Student: The target is the HicB-like antitoxin of toxin-antitoxin system domain-containing protein.

Target sequence: MRLVSYTAVFDDSLNNKGEYTVTFPDVAGVVTDGNSFTEAIQNAQEALGLMLYDREELPKVTDQKTIEKANPDKLVTTIATDLDVIKNDVKEVSVKKNTRIPADLAKAAEEKGINFSAVLTEALKKELAKS

Starting minibinder: MPYSPRRARVLREQLMRAFEKLAGRGFTKEQLREIVEDIIAESKDPEYHDAFRRIALDVIAEL

Modelled complex:
Amino acid sequence: MRLVSYTAVFDDSLNNKGEYTVTFPDVAGVVTDGNSFTEAIQNAQEALGLMLYDREELPKVTDQKTIEKANPDKLVTTIATDLDVIKNDVKEVSVKKNTRIPADLAKAAEEKGINFSAVLTEALKKELAKS
Amino acid sequence: MPYSPRRARVLREQLMRAFEKLAGRGFTKEQLREIVEDIIAESKDPEYHDAFRRIALDVIAEL
């Protein structure tokens, strides 16, 4: 569990009222939207996590009151996300591929508890890195 | 630090979705460029401003 939080600014001045564009002053590259405040919060949590889950150094956090003072006519709230949950969700998007391997090899790998998809994924990454 | 290829793709997709919505409401490409500069002006993450601007301008050009 790697909970982080950053303050988001919700701007409905460019949209129909109650429809928001969402940005994070502390995190360049998180820009999303929502057709309601609830949808915008949900999208912001996901977008924040997607931008940060594999980042080596996390951005500094500016307190919410400072951001509120800079944005007096906009909704401002702090958004939390669990970077480990986002990381796992990204890994679970996969494609099933049927393959055939020698039976003795398959049996030996199963007996050792080898994760076939993890080994295949790593091998494919190495092959795709060949130029 | 510039965005990794993965982070750049995520940003492009998010900007495309947001800016397509605004364009559908009648925002011009020039108005979208002004929004990009407003976001940068409010950003406290200056090391990424040039990369953010480049990606956002590419998205606007594709609309």

Every structure and outcome here is a computed prediction, with no binding measurements behind it.

Does swapping R25Y and D45M into the binder weaken its interaction with the target?

Tutor: Yes, the predicted interaction is far weaker. Binder R25, in helix 1, lies against target N15 and N16 and forms a salt bridge with E19. Binder D45, in a loop, pairs with target R55 and hydrogen-bonds to the A28 backbone. The variant cannot be placed reliably on the target. Losing both charges is a plausible cause, though neither swap can be blamed alone. The start remains the current lead.

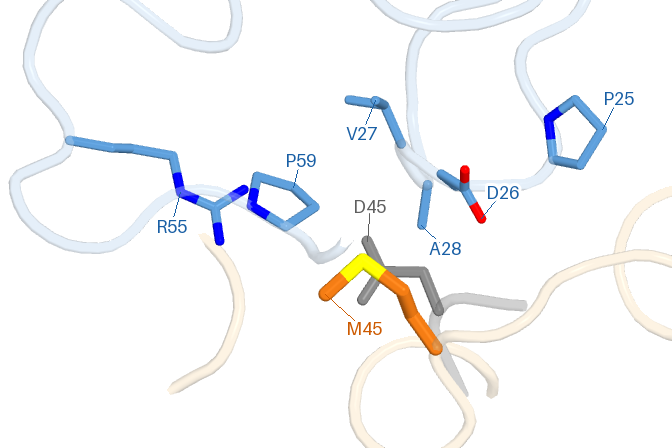
D45M, with the old side chain gray, the new one orange and target residues, including A28 and R55, blue. In every panel, a dashed line is a polar contact in that particular model; the discussion ignores those that don't recur across predictions.

Student: Good or bad for binding: K21N with F27L?

Tutor: Neither good nor bad, as modelled, so the lead stays. In helix 1, binder K21 makes a salt bridge to target D33 and a hydrogen bond to N35; asparagine holds D33 by a hydrogen bond. Binder loop residue F27 rests on target L14, which leucine only grazes. New contacts, from binder V10 to target M51 and binder Y48 to target R55, may compensate.

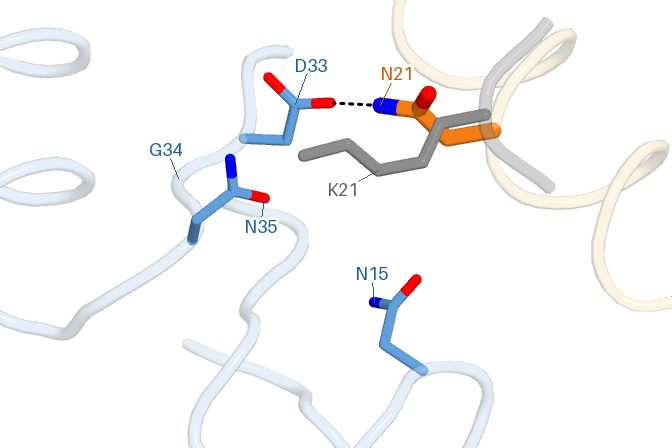
K21N beside target N15, D33 and N35.

Student: Predict the consequence of S43N for target engagement.

Tutor: Probably no change in modelled engagement. Binder S43, in a loop, only brushes target P25 and A28. Asparagine hydrogen-bonds to the P25 backbone and sits against A28, but binder D45 loses its hold on target A28 and R55. Gain and loss may cancel, and the swap is not kept.

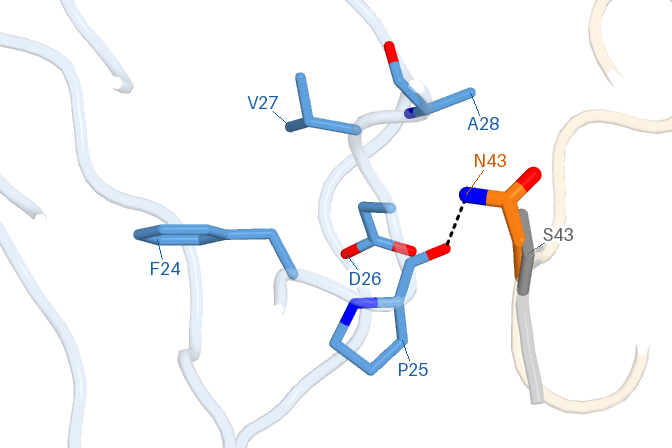
S43N beside the target stretch from F24 to A28.

Student: If Q14E and I39T were made, would you call the result a stronger or weaker binder?

Tutor: Weaker, by prediction. Binder Q14, in helix 1, lightly touches target G29, V30, V31 and A47, while binder I39, in helix 2, leans on target T23. No dependable bound arrangement emerges for the variant. A charge beside that nonpolar patch could be costly, as could the smaller, more polar threonine.

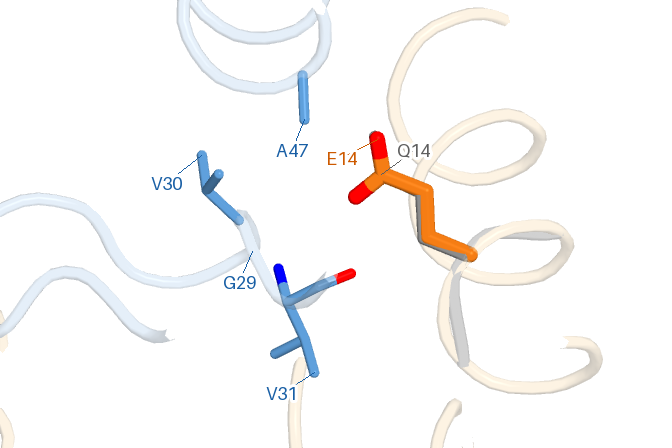
Q14E, overlaid on the lead's pose, near target G29, V30, V31 and A47.

Student: What happens to binding of the target when the binder carries K21Q?

Tutor: Predicted binding deteriorates. Glutamine cannot reproduce the lysine's salt bridge to target D33, and its own contacts are uncertain. Charge may not be the whole explanation, since neutral asparagine is tolerated here alongside F27L. Perhaps its shorter amide is better placed to bond with D33.

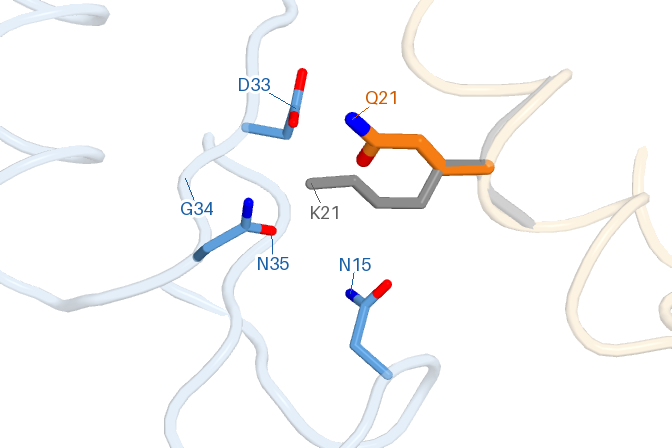
K21Q, overlaid on the lead's pose, near target N15, D33 and N35.

Student: Does R6L weaken the interaction?

Tutor: Yes, it weakens the computed interaction. Binder R6, in helix 1, hydrogen-bonds to the target's L50 backbone, lies against Y53 and forms a salt bridge with D54. The variant has no trustworthy placement. Leucine offers neither a charge nor a side-chain hydrogen bond, which probably accounts for the loss.

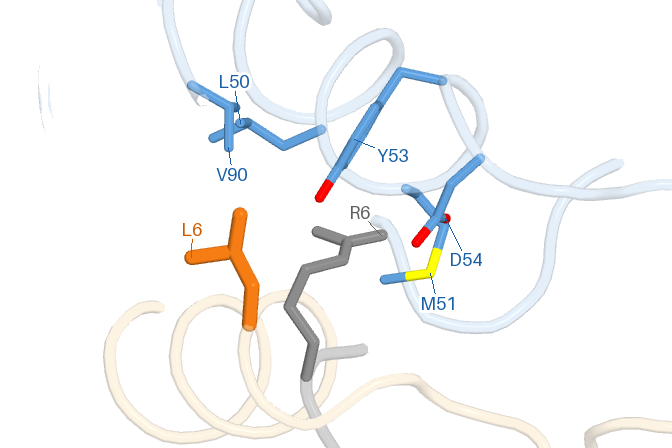
R6L near target L50, Y53 and D54.

Student: Good or bad for binding: Y3F, R17K and R25K together?

Tutor: Neither, in the prediction, and the lead is unchanged. Binder loop residue 3 loses its hydrogen bonds to the target backbone but still nestles against A28, G29 and M51. In helix 1, binder R17 bonds to target T32 and D33, whereas lysine scarcely reaches D33. Binder K25 preserves the salt bridge to target E19. Added contacts from binder V10 and Y48 may offset the losses.

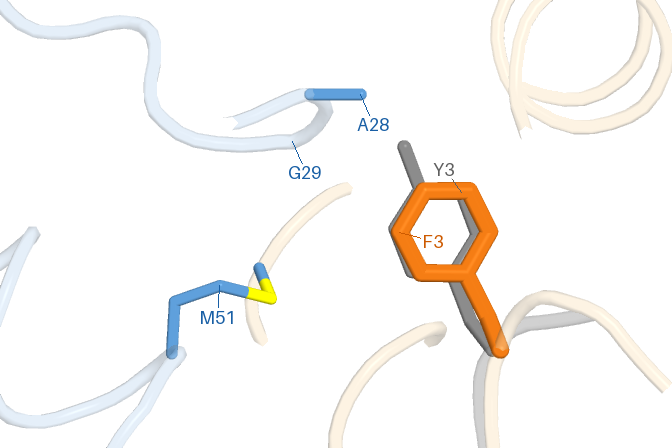
Y3F beside target A28, G29 and M51.

Student: Predict the consequence of R6W, R17T and F27L for target engagement.

Tutor: Much weaker engagement is expected. The swaps remove the arginines that pair with target D54 and D33 and shrink the side chain against target L14, leaving no credible complex to inspect. Given R6L, losing binder R6 is a reasonable suspect, but this variant does not separate the swaps.

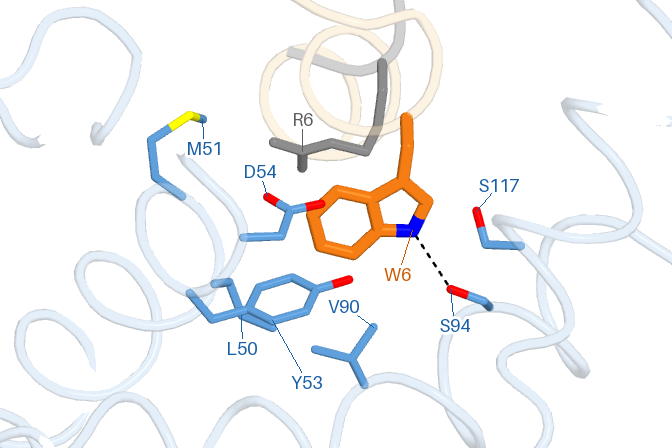
R6W near target L50, M51, Y53 and D54.

Student: If K44D were made, would the binder be stronger or weaker?

Tutor: Weaker, as computed. Binder K44, in a loop, touches target T62 and shares a backbone-to-backbone hydrogen bond with P25. Aspartate could in principle keep that bond, but the variant's position is unresolved. It may be too short to reach T62, or be repelled by nearby target D26.

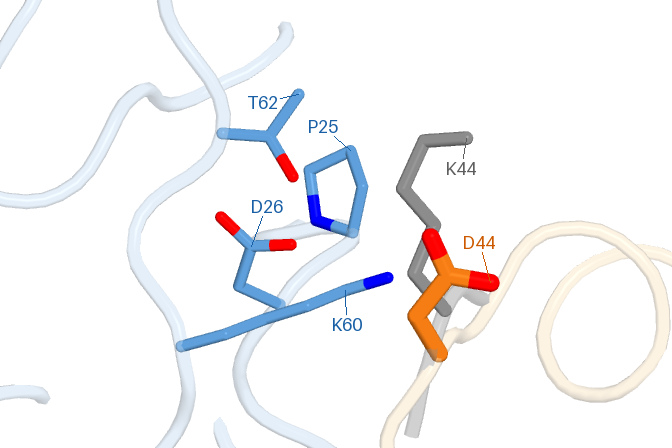
K44D near target P25, D26, K60 and T62.

Student: What happens to binding when the binder carries K21H and S43I?

Tutor: It is predicted to deteriorate. Histidine, usually uncharged, is a doubtful substitute for the lysine paired with target D33. Isoleucine puts a branched, nonpolar group where serine skims target P25 and A28. Either could hurt, but the modelled complex is too uncertain to tell.

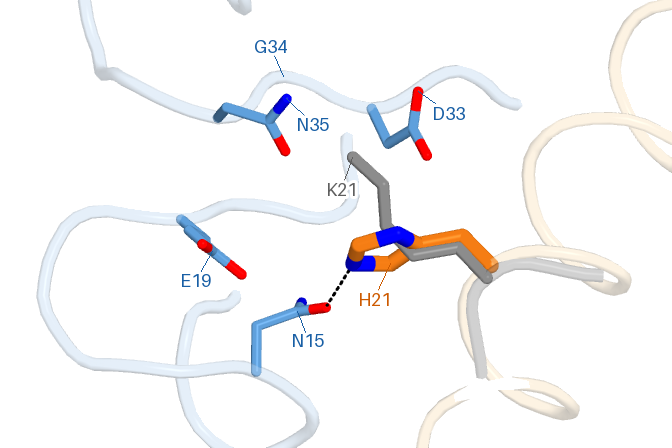
K21H near target N15, E19, D33 and N35.

Student: Does Y3F alone weaken the interaction?

Tutor: No, the predicted interaction is essentially unaffected. Without the tyrosine hydroxyl, the hydrogen bonds to the backbone of target A28 and G29 disappear, yet the ring still covers G29 and M51. That suggests the ring matters more than the hydroxyl. The start is still the current lead.

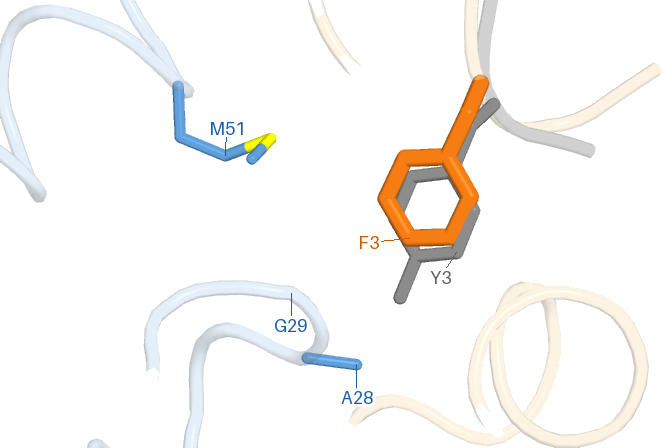
Y3F with target A28, G29 and M51.

Student: Good or bad for binding: D45E?

Tutor: Good, with a large predicted gain. Glutamate keeps the salt bridge to target R55 and the hydrogen bond to the A28 backbone, and adds packing against D26 and P59. Binder K44 also settles against target P25 and binder V10 against M51, although binder R7 loses its salt bridge to target D54 and nears the like-charged R55. The extra methylene seems to give the acid a better reach. This variant becomes the current lead.

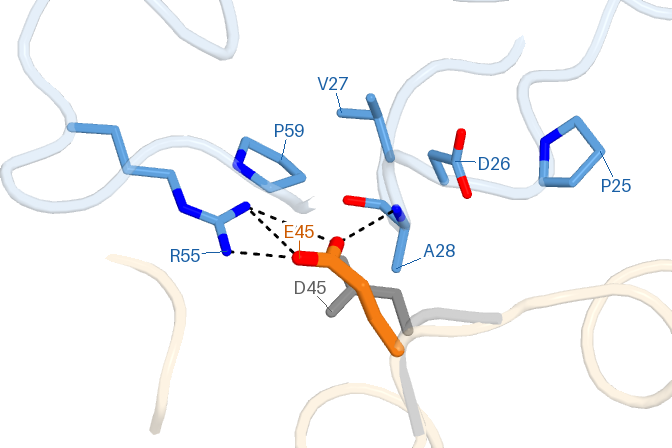
D45E among target D26, A28, R55 and P59.

Student: Predict the consequence of R25E, I35L and E45M for target engagement.

Tutor: Probably far weaker engagement, by the prediction. In the lead, binder R25 touches target N15, binder I35 in helix 2 touches target L14, and binder E45 pairs with target R55. The variant finds no convincing fit. Methionine removes that charge pairing, and glutamate at 25 may repel target E19. Both variants with M45 fare very poorly, but both also change R25, so the blame is unsettled. E45 stays.

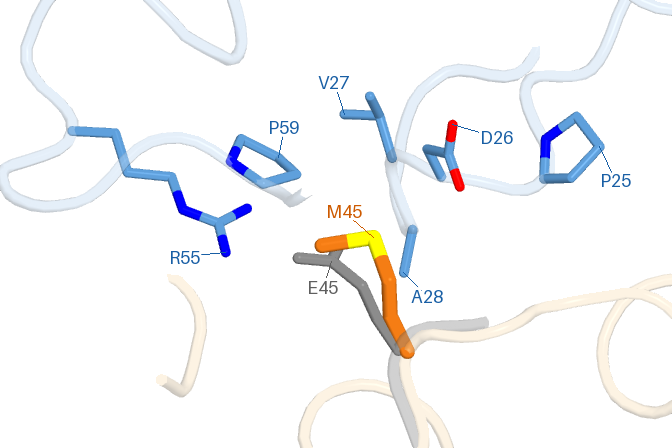
E45M, overlaid on the lead's pose, near target D26, A28, R55 and P59.

Student: If E42G and S43N were made, would you call the result stronger or weaker?

Tutor: Stronger, as modelled, and both swaps enter the current lead. Binder position 42, in helix 2, has only glancing contact before and after. Binder N43 hydrogen-bonds to the backbone of target F24 and P25 and rests on A28, where serine hardly engages. S43N alone is neutral beside D45, so it may work better with the longer E45, or glycine may help the loop adjust.

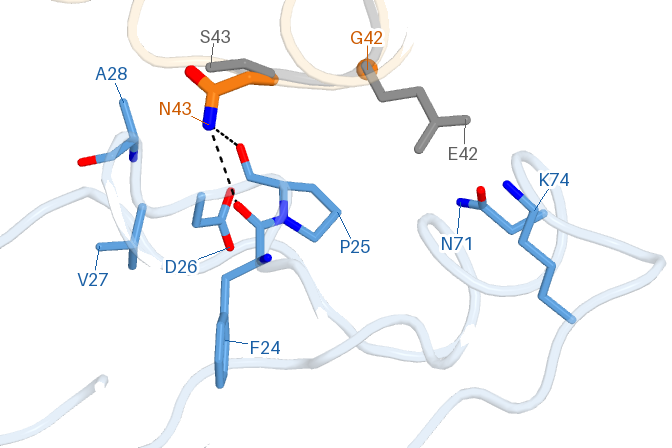
S43N and E42G near target F24, P25, A28, N71 and K74.

Student: What happens to binding when the binder carries R17K?

Tutor: Predicted binding stays level. Lysine gives up the arginine's hydrogen bond to target T32 but retains the salt bridge with D33, so the T32 bond appears dispensable. The current lead keeps R17.

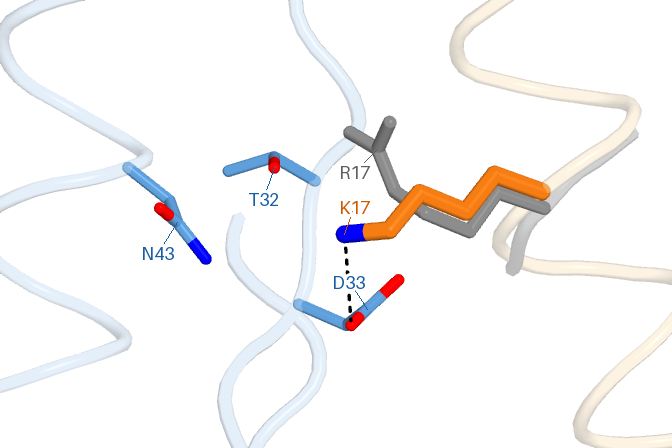
R17K beside target T32, D33 and N43.

Student: Does combining Y48W, F52Y and E62R weaken the interaction?

Tutor: Yes, the computed interaction is much weaker. All are in binder helix 3. Position 48 still lies against target A28 and R55, position 52 still meets target G29 and V31, and position 62 has no lasting contact either way. Binder R7 even regains its salt bridge to target D54. The contacts do not explain the drop, and the swaps are left behind.

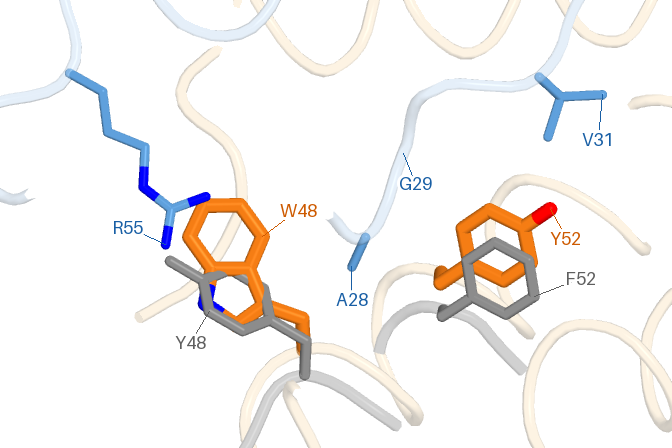
Y48W and F52Y near target A28, G29, V31 and R55.

Student: Good or bad for binding: A18L?

Tutor: Good, according to the prediction. Binder A18, in helix 1, only just reaches target V31 and D33, while leucine extends to T21 on a target strand. Filling that space apparently outweighs the loss of hydrogen bonds from binder K21 to target N35 and binder R25 to target N15. L18 joins the current lead.

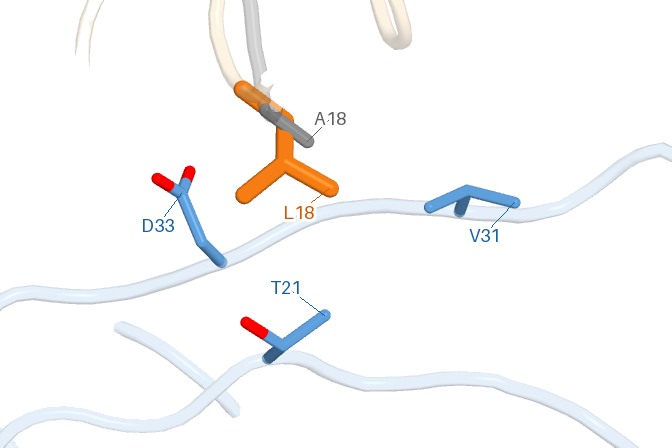
A18L near target T21, V31 and D33.

Student: Predict the consequence of M1S, Y3F and R17K for target engagement.

Tutor: Stronger engagement is expected, and this variant becomes the current lead. Binder residue 1 makes no stable contact in either form. Binder F3 stays against target A28, G29 and M51 without the tyrosine's hydrogen bonds, and binder K17 holds target D33 while releasing T32. Y3F and R17K are each neutral alone in earlier leads, but M1S is never tried separately. No single swap earns the credit, and the contacts leave the gain unexplained.

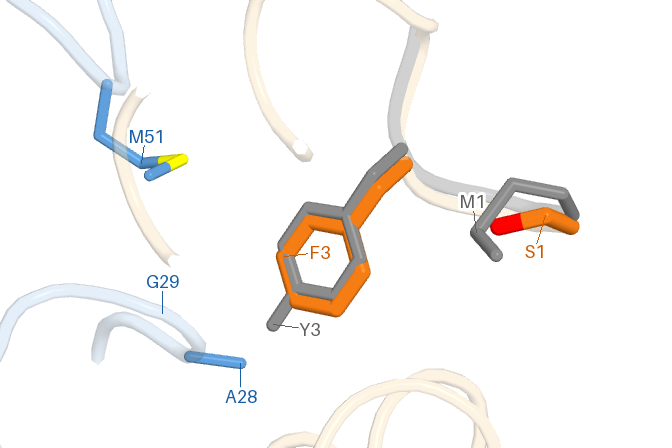
Y3F and M1S with target A28, G29 and M51.

Student: Which design ranks best overall?

Tutor: That one, carrying M1S, Y3F, R17K, A18L, E42G, S43N and D45E. It is predicted to bind far better than the start, with a confidently modelled interface.

Its sequence: SPFSPRRARVLREQLMKLFEKLAGRGFTKEQLREIVEDIIAGNKEPEYHDAFRRIALDVIAEL

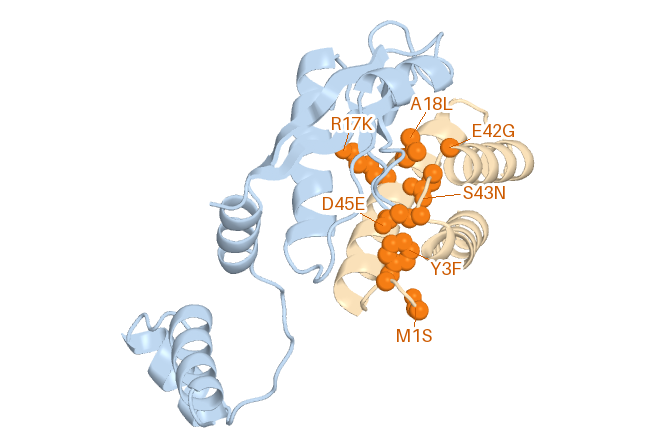
The final complex, with the target pale blue, the binder pale orange and side chains that differ from the start as orange spheres.

Student: What does this target want from a binder?

Tutor: The predictions favor a binder loop fitted closely to the target loop from F24 to A28. The clearest preference is glutamate at binder 45, pairing with target R55 and reaching D26 and P59. Beside it belong lysine at 44 and asparagine at 43, the latter bonding to the target backbone and favored together with glycine at 42.

Along helix 1, they favor positive side chains facing the target's acids: binder R6 and R7 for D54, K17 and K21 for D33, and R25 for E19. Either lysine or arginine appears acceptable at 17 and 25.

Nonpolar contacts complete the modelled interface: an aromatic ring at binder 3 against target G29 and M51, and leucine at 18 against target T21. Binder L22, F27 and I35 surround target L14, while binder L15, I39 and F52 cover target V31, though none of these is tested alone.

The predictions argue against leucine at binder 6, glutamine at 21 and aspartate at 44. They also disfavor replacing R25 while removing the acid at 45, pairing Q14E with I39T or K21H with S43I, and combining Y48W, F52Y and E62R, even though that variant keeps its helix 3 contacts.